# A minibinder against a bacterial four helix bundle protein

The target is a four helix bundle protein from bacteria: MTTNELKLRTKNFSILIINLVEKLPNSIAGKTIANQIIRSGTSVGANYRAVCRARSDREFISKMNIVLEEADETMFWLELIIDRKWFDINEVSNLLDEGNQLTAIFVSSLKTVNTRISNSKI

The starting binder is: MKELKEILKILEKLLDKADEEKDEARDDFLENPDDDEAEARYYVANDIRHAIAKAVVALEIEIEEEEAQ

Folding the sequences together gives this model.
């Protein structure tokens, strides 16, 4: 997967999150969760763009860990939304699957770079 | 119930402050990715903010459920 393809996927993930938030209930918990998942979900794409500007493997790892933290938080809020039964699972299965796939890609990318650093140490 | 809503107000103010600290810590870490202190500041700030956010939501759910009784 190219850097540009992943930039597009993370941007589209943000769009999916925004669309979900528009359908959340207007209750106090619903409004708070909407604010939280919008912040973490859109931060995945925003911070991934910073990863793409990394000038060293250490810079890449540091910035990608931020992306992974935001993705993990997003998945937590999504799981809570699902547990509240505010949506039919069919309405959110696409978003859940995409979040899991992106997380796996970020983990794999970190593993690849960590392995390269270990192999290049003198 | 009144006590829960007063606690919620306190937690909401703490969350605002934790949001500010996380944002500052993240920006500093992004600008200084090799700085171990900037990295530690970010992870601590992120963990604290997330814990407070979880507490806010848990309390909001509890309040809503009690009002529905």
């Amino acid at each position: 997967m190219t850097t540009n393809e992943l930039k597009l996927r993370t941007k589209n993930f943000s769009i999916l999150i925004i669309n979900l938030v528009e359908k959340l209930p207007n209750s106090i918990a619903g409004k708070t969760i909407a604010n939280q998942i919008i912040r973490s979900g859109t931060s995945v794409g925003a911070n991934y763009r910073a990863v793409c500007r990394a000038r060293s493997d250490r810079e890449f790892i540091s910035k990608m860990n931020i992306v992974l933290e935001e993705a993990d938080e997003t998945m937590f809020w999504l799981e809570l939304i699902i547990d509240r039964k505010w949506f039919d699972i069919n309405e959110v299965s696409n978003l859940l699957d995409e979040g899991n796939q992106l997380t796996a890609i970020f983990v794999s990318s970190l593993k690849t770079v960590n392995t390269r650093i270990s192999n290049s140490k003198i | 119930m009144k006590e829960l809503k007063e606690i919620l107000k306190i937690l909401e103010k703490l969350l605002d402050k934790a949001d500010e600290e996380k944002d500052e810590a993240r920006d500093d870490f992004l600008e200084n990715p090799d700085d171990d202190e900037a990295e530690a500041r970010y992870y601590v700030a992120n963990d604290i903010r997330h814990a407070i956010a979880k507490a806010v939501v848990a309390l909001e759910i509890e309040i809503e459920e009690e009002e529905a009784q």

All structures and outcomes here are computed predictions that have not been tested by experiment.

## The faces of the two binder helices

The first design is A53I/V56S, in binder helix 2. A53 rests against target W77, while V56 only grazes target T32. With these swaps in the binder, predicted affinity falls steeply. I53 reaches target Q36 as well as W77, S56 has no stable partner, and binder H50 leaves target F76. A branched side chain may crowd position 53, though either swap could be responsible. The starting sequence remains the baseline.

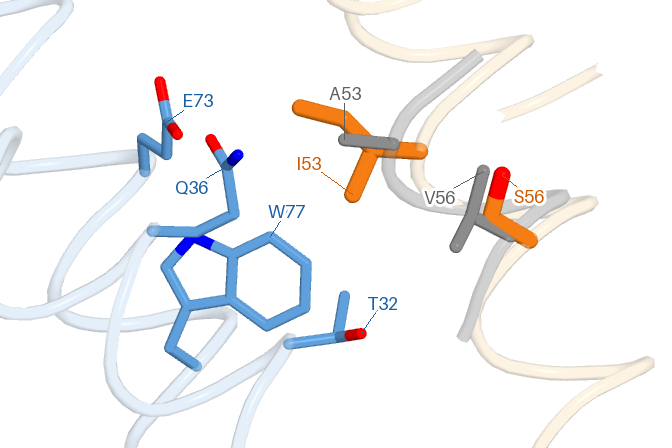
A53I/V56S beside target T32, Q36, E73 and W77, with old side chains in gray, new ones in orange and target residues in blue. Here and below, any dashes link polar atoms that lie close in one sampled model; some don't hold up in repeat predictions, and the text doesn't count them.

D23W/I61W replaces a helix 1 aspartate paired with target R39 and a helix 2 isoleucine lying against target R84. The pair greatly weakens modelled binding. Each tryptophan meets the same arginine as its predecessor, but the salt bridge at 23 is gone. Ring contact may be a poor substitute for charge pairing, or the bulk at 61 may fit badly.

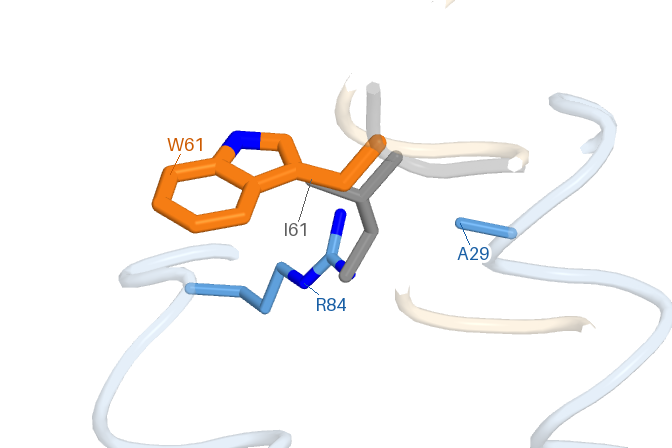
I61W with target A29 and R84.

R26V/R49Y removes two arginines. R26, in helix 1, leans on target I66. R49, in helix 2, hydrogen-bonds to target Q36 and pairs with target E73, close to the like charge of target R39. Predicted affinity shows a large decline from the baseline. V26 makes no lasting contact, and Y49 keeps the hydrogen bond without the salt bridge. These losses probably outweigh any relief from repulsion.

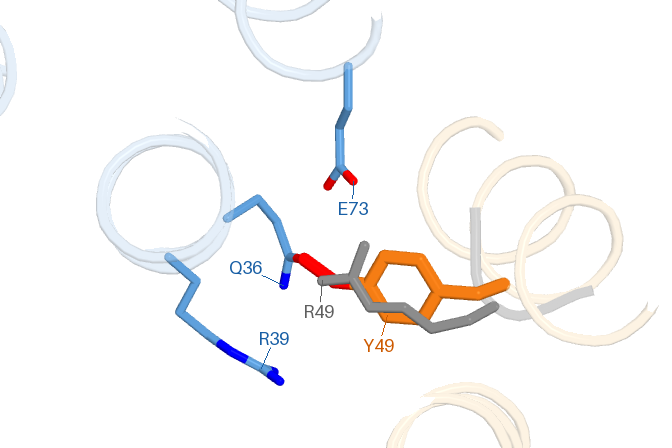
R49Y among target Q36, R39 and E73.

## The connecting loop

P33A/D34E alters the loop between the binder's helices. P33 touches target E59 and makes a backbone hydrogen bond to target S62, while D34 forms a salt bridge with target R58. This design's engagement with the target is predicted to intensify. A33 keeps the proline's contacts and adds target K63. E34 trades the salt bridge for packing and a backbone hydrogen bond with R58, and also bonds to target S56. A freer backbone and a longer side chain may seat the loop more closely. Both swaps enter the baseline.

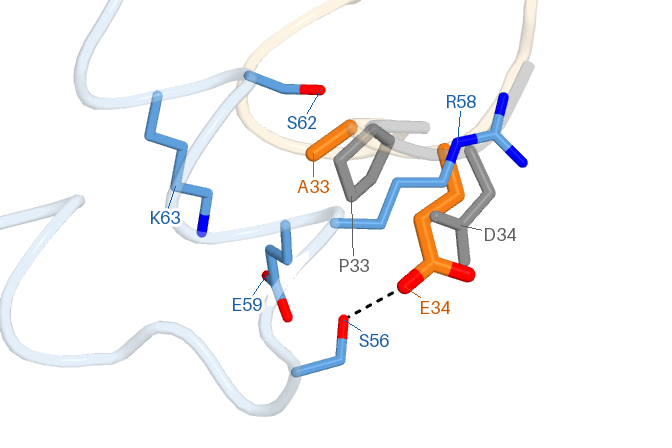
P33A/D34E with target S56, R58, E59, S62 and K63.

## Along helix 2

E60G strips away a side chain that lies across target I28, A29 and T32 and hydrogen-bonds to the threonine. In a word, the prediction is better. G60 scarcely reaches the target, but binder L8 now meets target I28, binder V56 meets target T32, and binder I61 meets target A29. Although glycine usually costs helix stability, here it seems to let the surfaces draw together. E60G is carried forward.

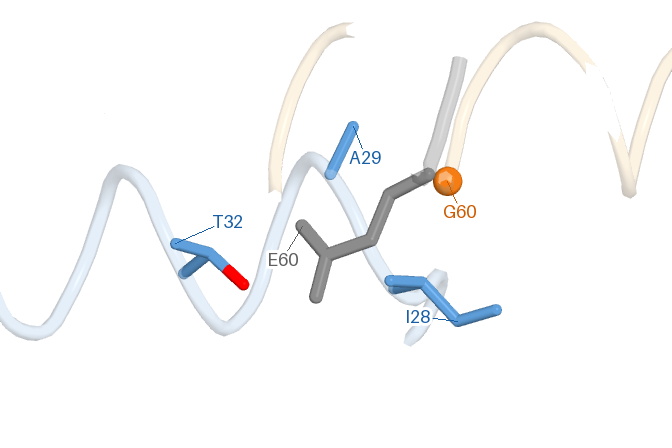
E60G opposite target I28, A29 and T32.

A53L enlarges an alanine that now sits against target Q36 and W77. With leucine in its place, expected affinity drops sharply. L53 has the same partners, but binder H50 loses its packing with target F76 and W77, and binder K54 leaves F76. The extra volume probably props the helix away from these rings, as isoleucine may have done.

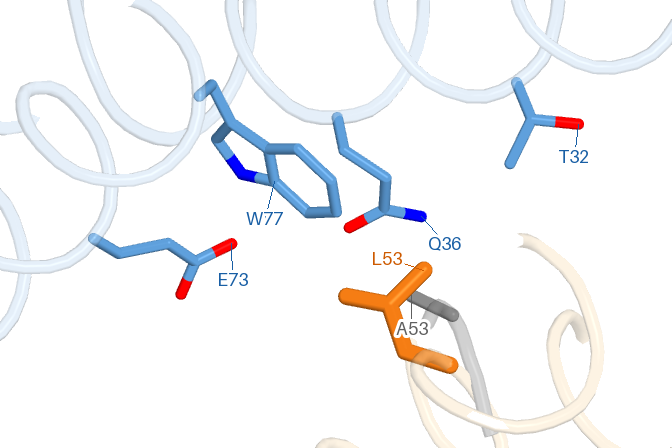
A53L with target T32, Q36, E73 and W77.

G60L puts a hydrophobic side chain where glycine only brushes target I28. The swap severely weakens predicted binding. L60 covers target I28, A29 and T32, while binder L8 loses I28 and binder D19 loses a hydrogen bond to target Q36. Like the original glutamate, leucine appears to act as a spacer, making its own contacts at the expense of others.

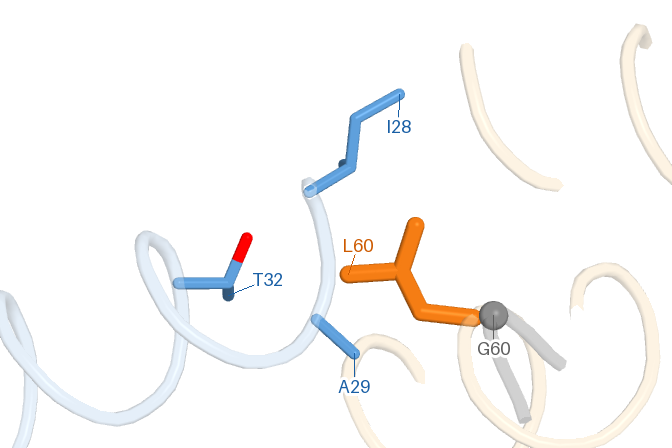
G60L beside target I28, A29 and T32.

Y42W enlarges an aromatic residue early in helix 2 that rests on target I66. Computed affinity shows no real departure from the baseline. W42 spans target I66 and E69, but binder R26 leaves I66 and binder N46 loses its hydrogen bond to E69. Gains and losses plausibly cancel, and tyrosine stays.

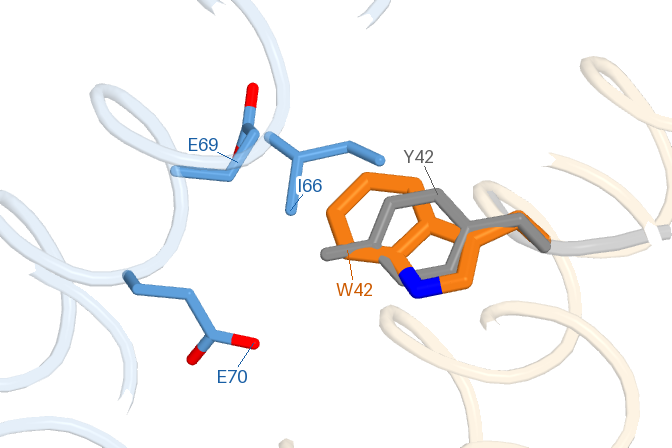
Y42W with target I66, E69 and E70.

E12Q/I61L changes a helix 1 glutamate at the fringe of target I28 and the isoleucine touching target A29 and R84. Engagement is expected to remain steady. Q12 is still peripheral and L61 keeps the same partners, although binder E64 loses its packing against target S27. Both positions seem to tolerate conservative swaps, and neither swap is kept.

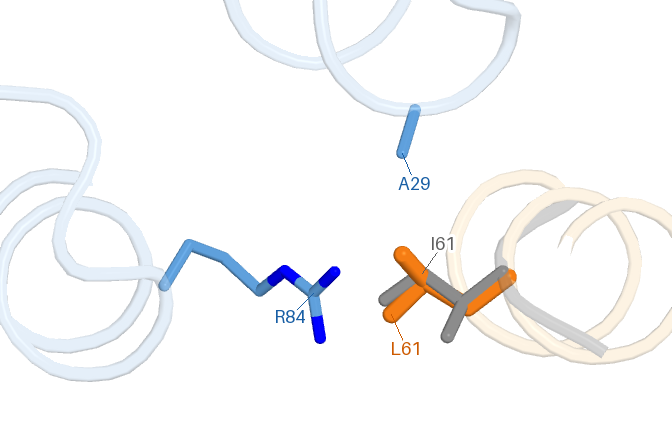
I61L with target A29 and R84.

H50M/E65Q replaces the histidine set against target E73, F76 and W77, along with the glutamate paired with target R84. The predicted effect is, in a word, neutral. M50 touches the same patch, while Q65 has no stable contact. Methionine apparently can stand in for the ring, and the salt bridge near the helix end may be worth little, unless the two effects offset each other. The baseline stands.

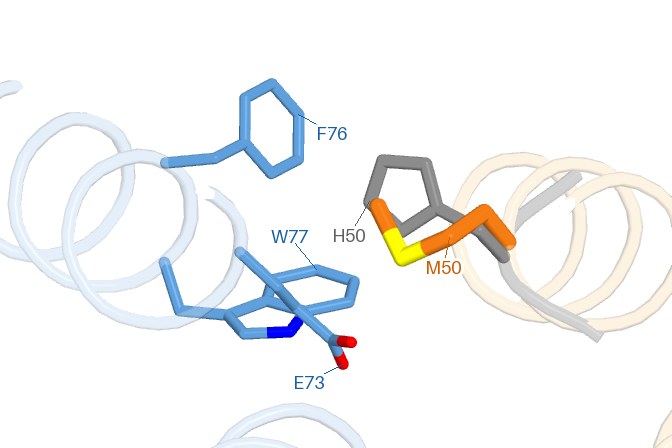
H50M against target E73, F76 and W77.

A53L/G60V enlarges both the alanine facing target Q36 and W77 and the glycine near target I28. When both swaps go in, modelled affinity falls. L53 keeps the alanine's partners and V60 meets target I28, A29 and T32, but binder H50 again leaves the target's aromatic rings and binder L8 leaves I28. Crowding is the likely cause. The contacts do not clearly explain why the decline is milder than with A53L alone.

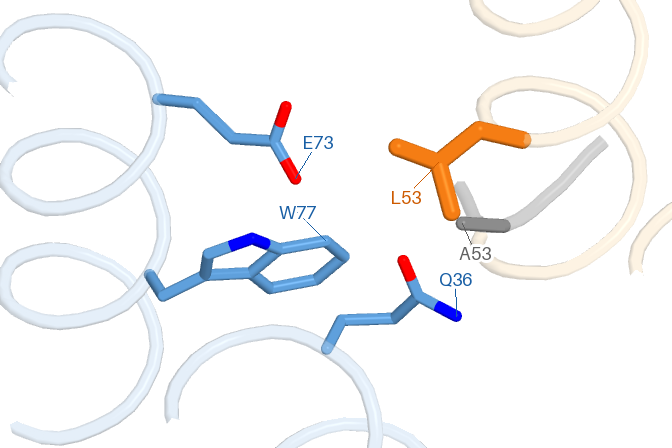
A53L with target Q36, E73 and W77.

V57E/I61R brings charge to two hydrophobic positions. V57 nestles among target T32, I33 and W77, and I61 touches target A29 and R84. The pair drastically weakens predicted binding. No reliable bound arrangement emerges, so new contacts cannot be assigned. Burying a carboxylate in a largely nonpolar patch and placing an arginine near target R84 are both plausible penalties.

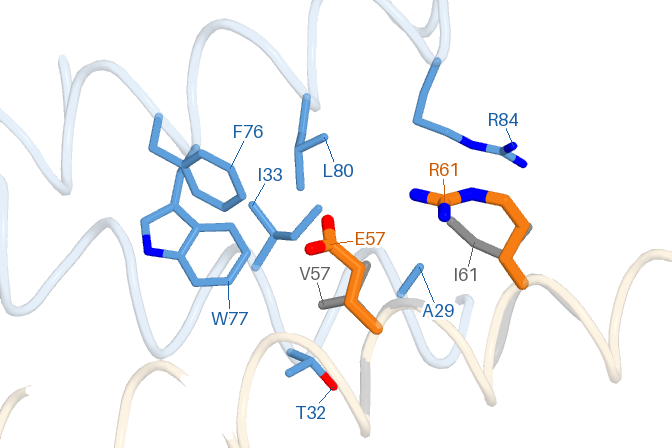
V57E/I61R laid onto the baseline's pose, near target A29, T32, I33, W77, L80 and R84.

H50W/G60R places large residues at the histidine facing target E73, F76 and W77 and the glycine bordering target I28. Computed affinity declines far below the baseline. W50 retains the histidine's partners, and R60 touches target I28 and hydrogen-bonds to target T32. Binder L8 loses I28, and binder D19 loosens its hold on target Q36 and R39. Bulk at 60 could account for this, so the effect of tryptophan remains unknown.

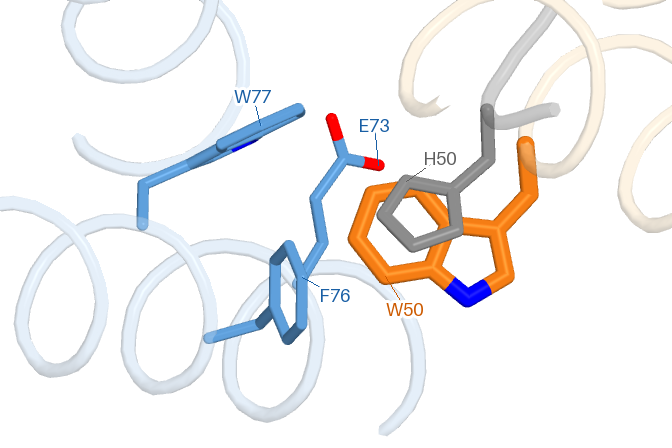
H50W with target E73, F76 and W77.

V57M lengthens the valine lodged against target T32, I33 and W77. Engagement with the target is predicted to fade. M57 keeps T32 and I33 and gains target A29, but gives up W77. The compact, branched valine probably matches this hollow more closely than a long, flexible chain does.

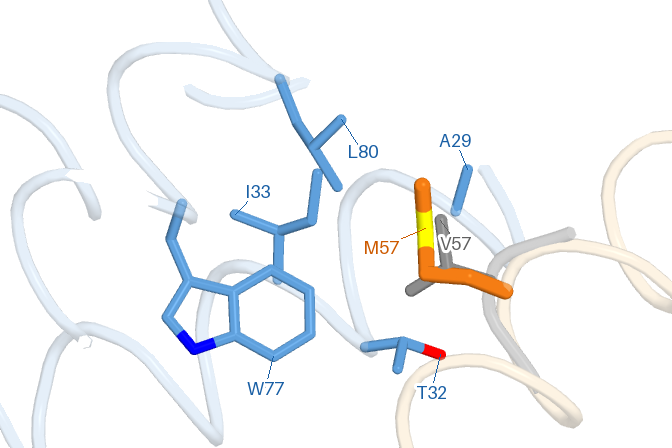
V57M among target A29, T32, I33, W77 and L80.

G60W installs an indole ring in place of the glycine at the edge of target I28. Summed up briefly, the predicted result is much worse. W60 spreads over target S27, I28 and A29, while binder I61 parts from A29 and binder E64 no longer rests against S27. Once more, a side chain here seems to displace contacts worth more than its own.

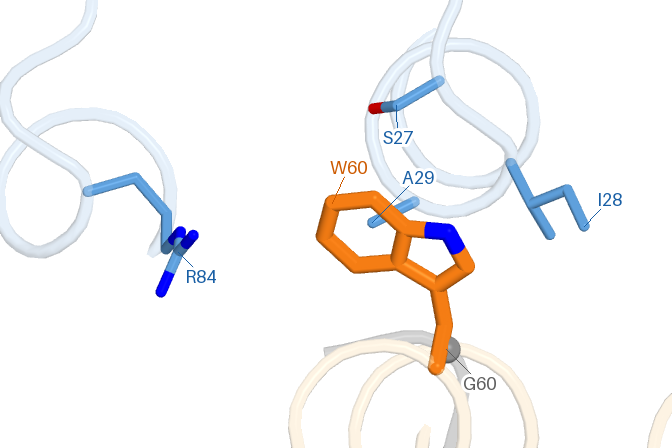
G60W with target S27, I28, A29 and R84.

V56T exchanges a methyl group for a hydroxyl on the valine touching target T32. With threonine in the binder, predicted affinity holds. T56 makes the same contact, suggesting that a similar shape suffices here even with added polarity. The baseline keeps valine.

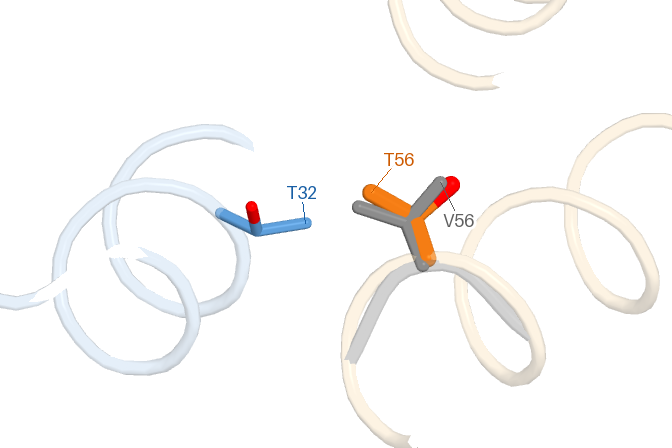
V56T beside target T32.

## The middle of both helices

K22D/H50F reverses the charge of a helix 1 lysine paired with target E70 and replaces the helix 2 histidine lying on target E73, F76 and W77. Together the swaps strengthen modelled binding. D22 forms a salt bridge with target R39, and F50 occupies the same patch as the histidine, though binder R26 and R49 now sit near the positive charge of R39. Another acid may suit this cluster of arginines, and a nonpolar ring may suit the target's aromatic pair. Neither swap is tested alone, so the credit cannot be divided. Both join the baseline.

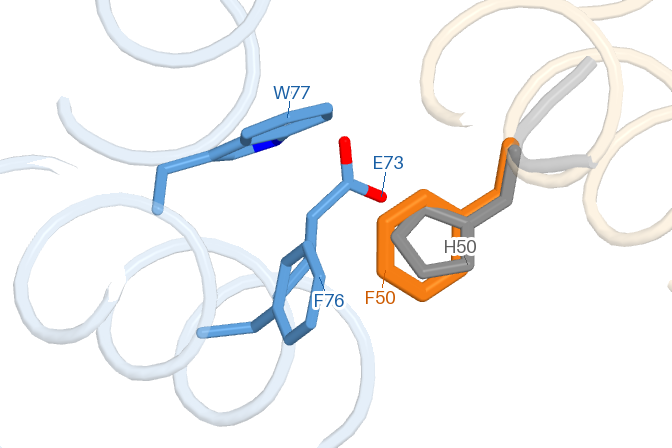
H50F against target E73, F76 and W77.

L15H/R26D changes two residues in helix 1. L15 skims target T32 and Q36, while R26 rests on target I66 and pairs with target E70, near target R39. Expected affinity shows a steep decline from the baseline. H15 lies against Q36 and hydrogen-bonds to it, and D26 pairs with R39 but gives up I66 and E70. Binder D19 loses its hydrogen bond to Q36 and its packing with R39, and binder L30 leaves target K63. The new residues may compete for D19's partners, and aspartate, like valine earlier, probably lacks the reach of arginine at 26. Neither swap is kept.

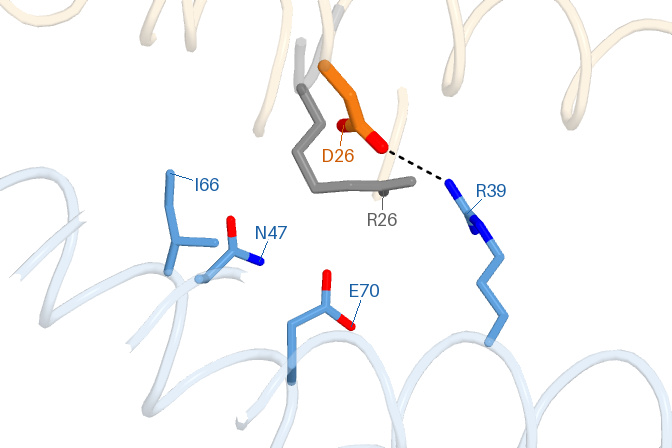
R26D among target R39, N47, I66 and E70.

## The interface as a whole

The best design overall is K22D/P33A/D34E/H50F/E60G, which has a confidently modelled interface and is predicted to bind far better than the start.

Its sequence is: MKELKEILKILEKLLDKADEEDDEARDDFLENAEDDEAEARYYVANDIRFAIAKAVVALGIEIEEEEAQ

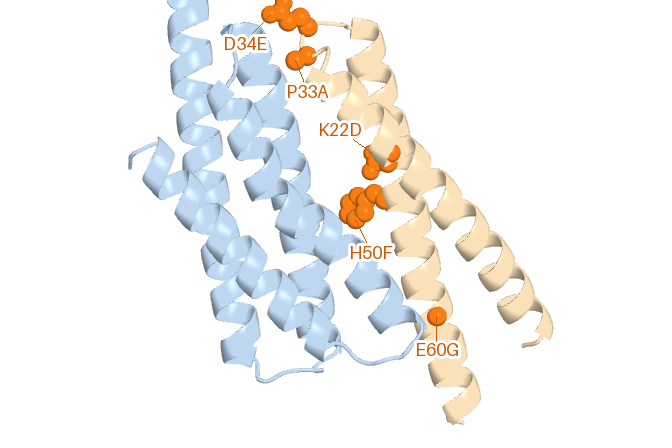
The whole final complex, with the target in pale blue, the binder in pale orange and the side chains that differ from the start as orange spheres.

The predictions favor a binder whose helix 2 lies close against the target. That means a sizeable residue such as phenylalanine at 50 on target F76 and W77, alanine at 53, compact valine at 57 among target T32, I33 and W77, and glycine at 60 opposite target I28. Valine or threonine serves at 56, isoleucine or leucine at 61, and tyrosine or tryptophan at 42.

Elsewhere, the favored arrangement sets binder aspartates 19, 22 and 23 around target R39, with binder R26 and R49 reaching target E70 and E73. Binder F29 and L30 cover target I66, and the loop's A33 and E34 follow the target from S56 to K63. Several of these residues are changed only in pairs, or not at all, so their individual worth is uncertain.

The predictions argue most clearly against added bulk at 53 or 60, and also against a longer side chain at 57, charges at 57 and 61 together, and the paired swaps that remove D23, R26 or R49. On this surface, a larger side chain that touches more of the target is often predicted to cost more than it adds.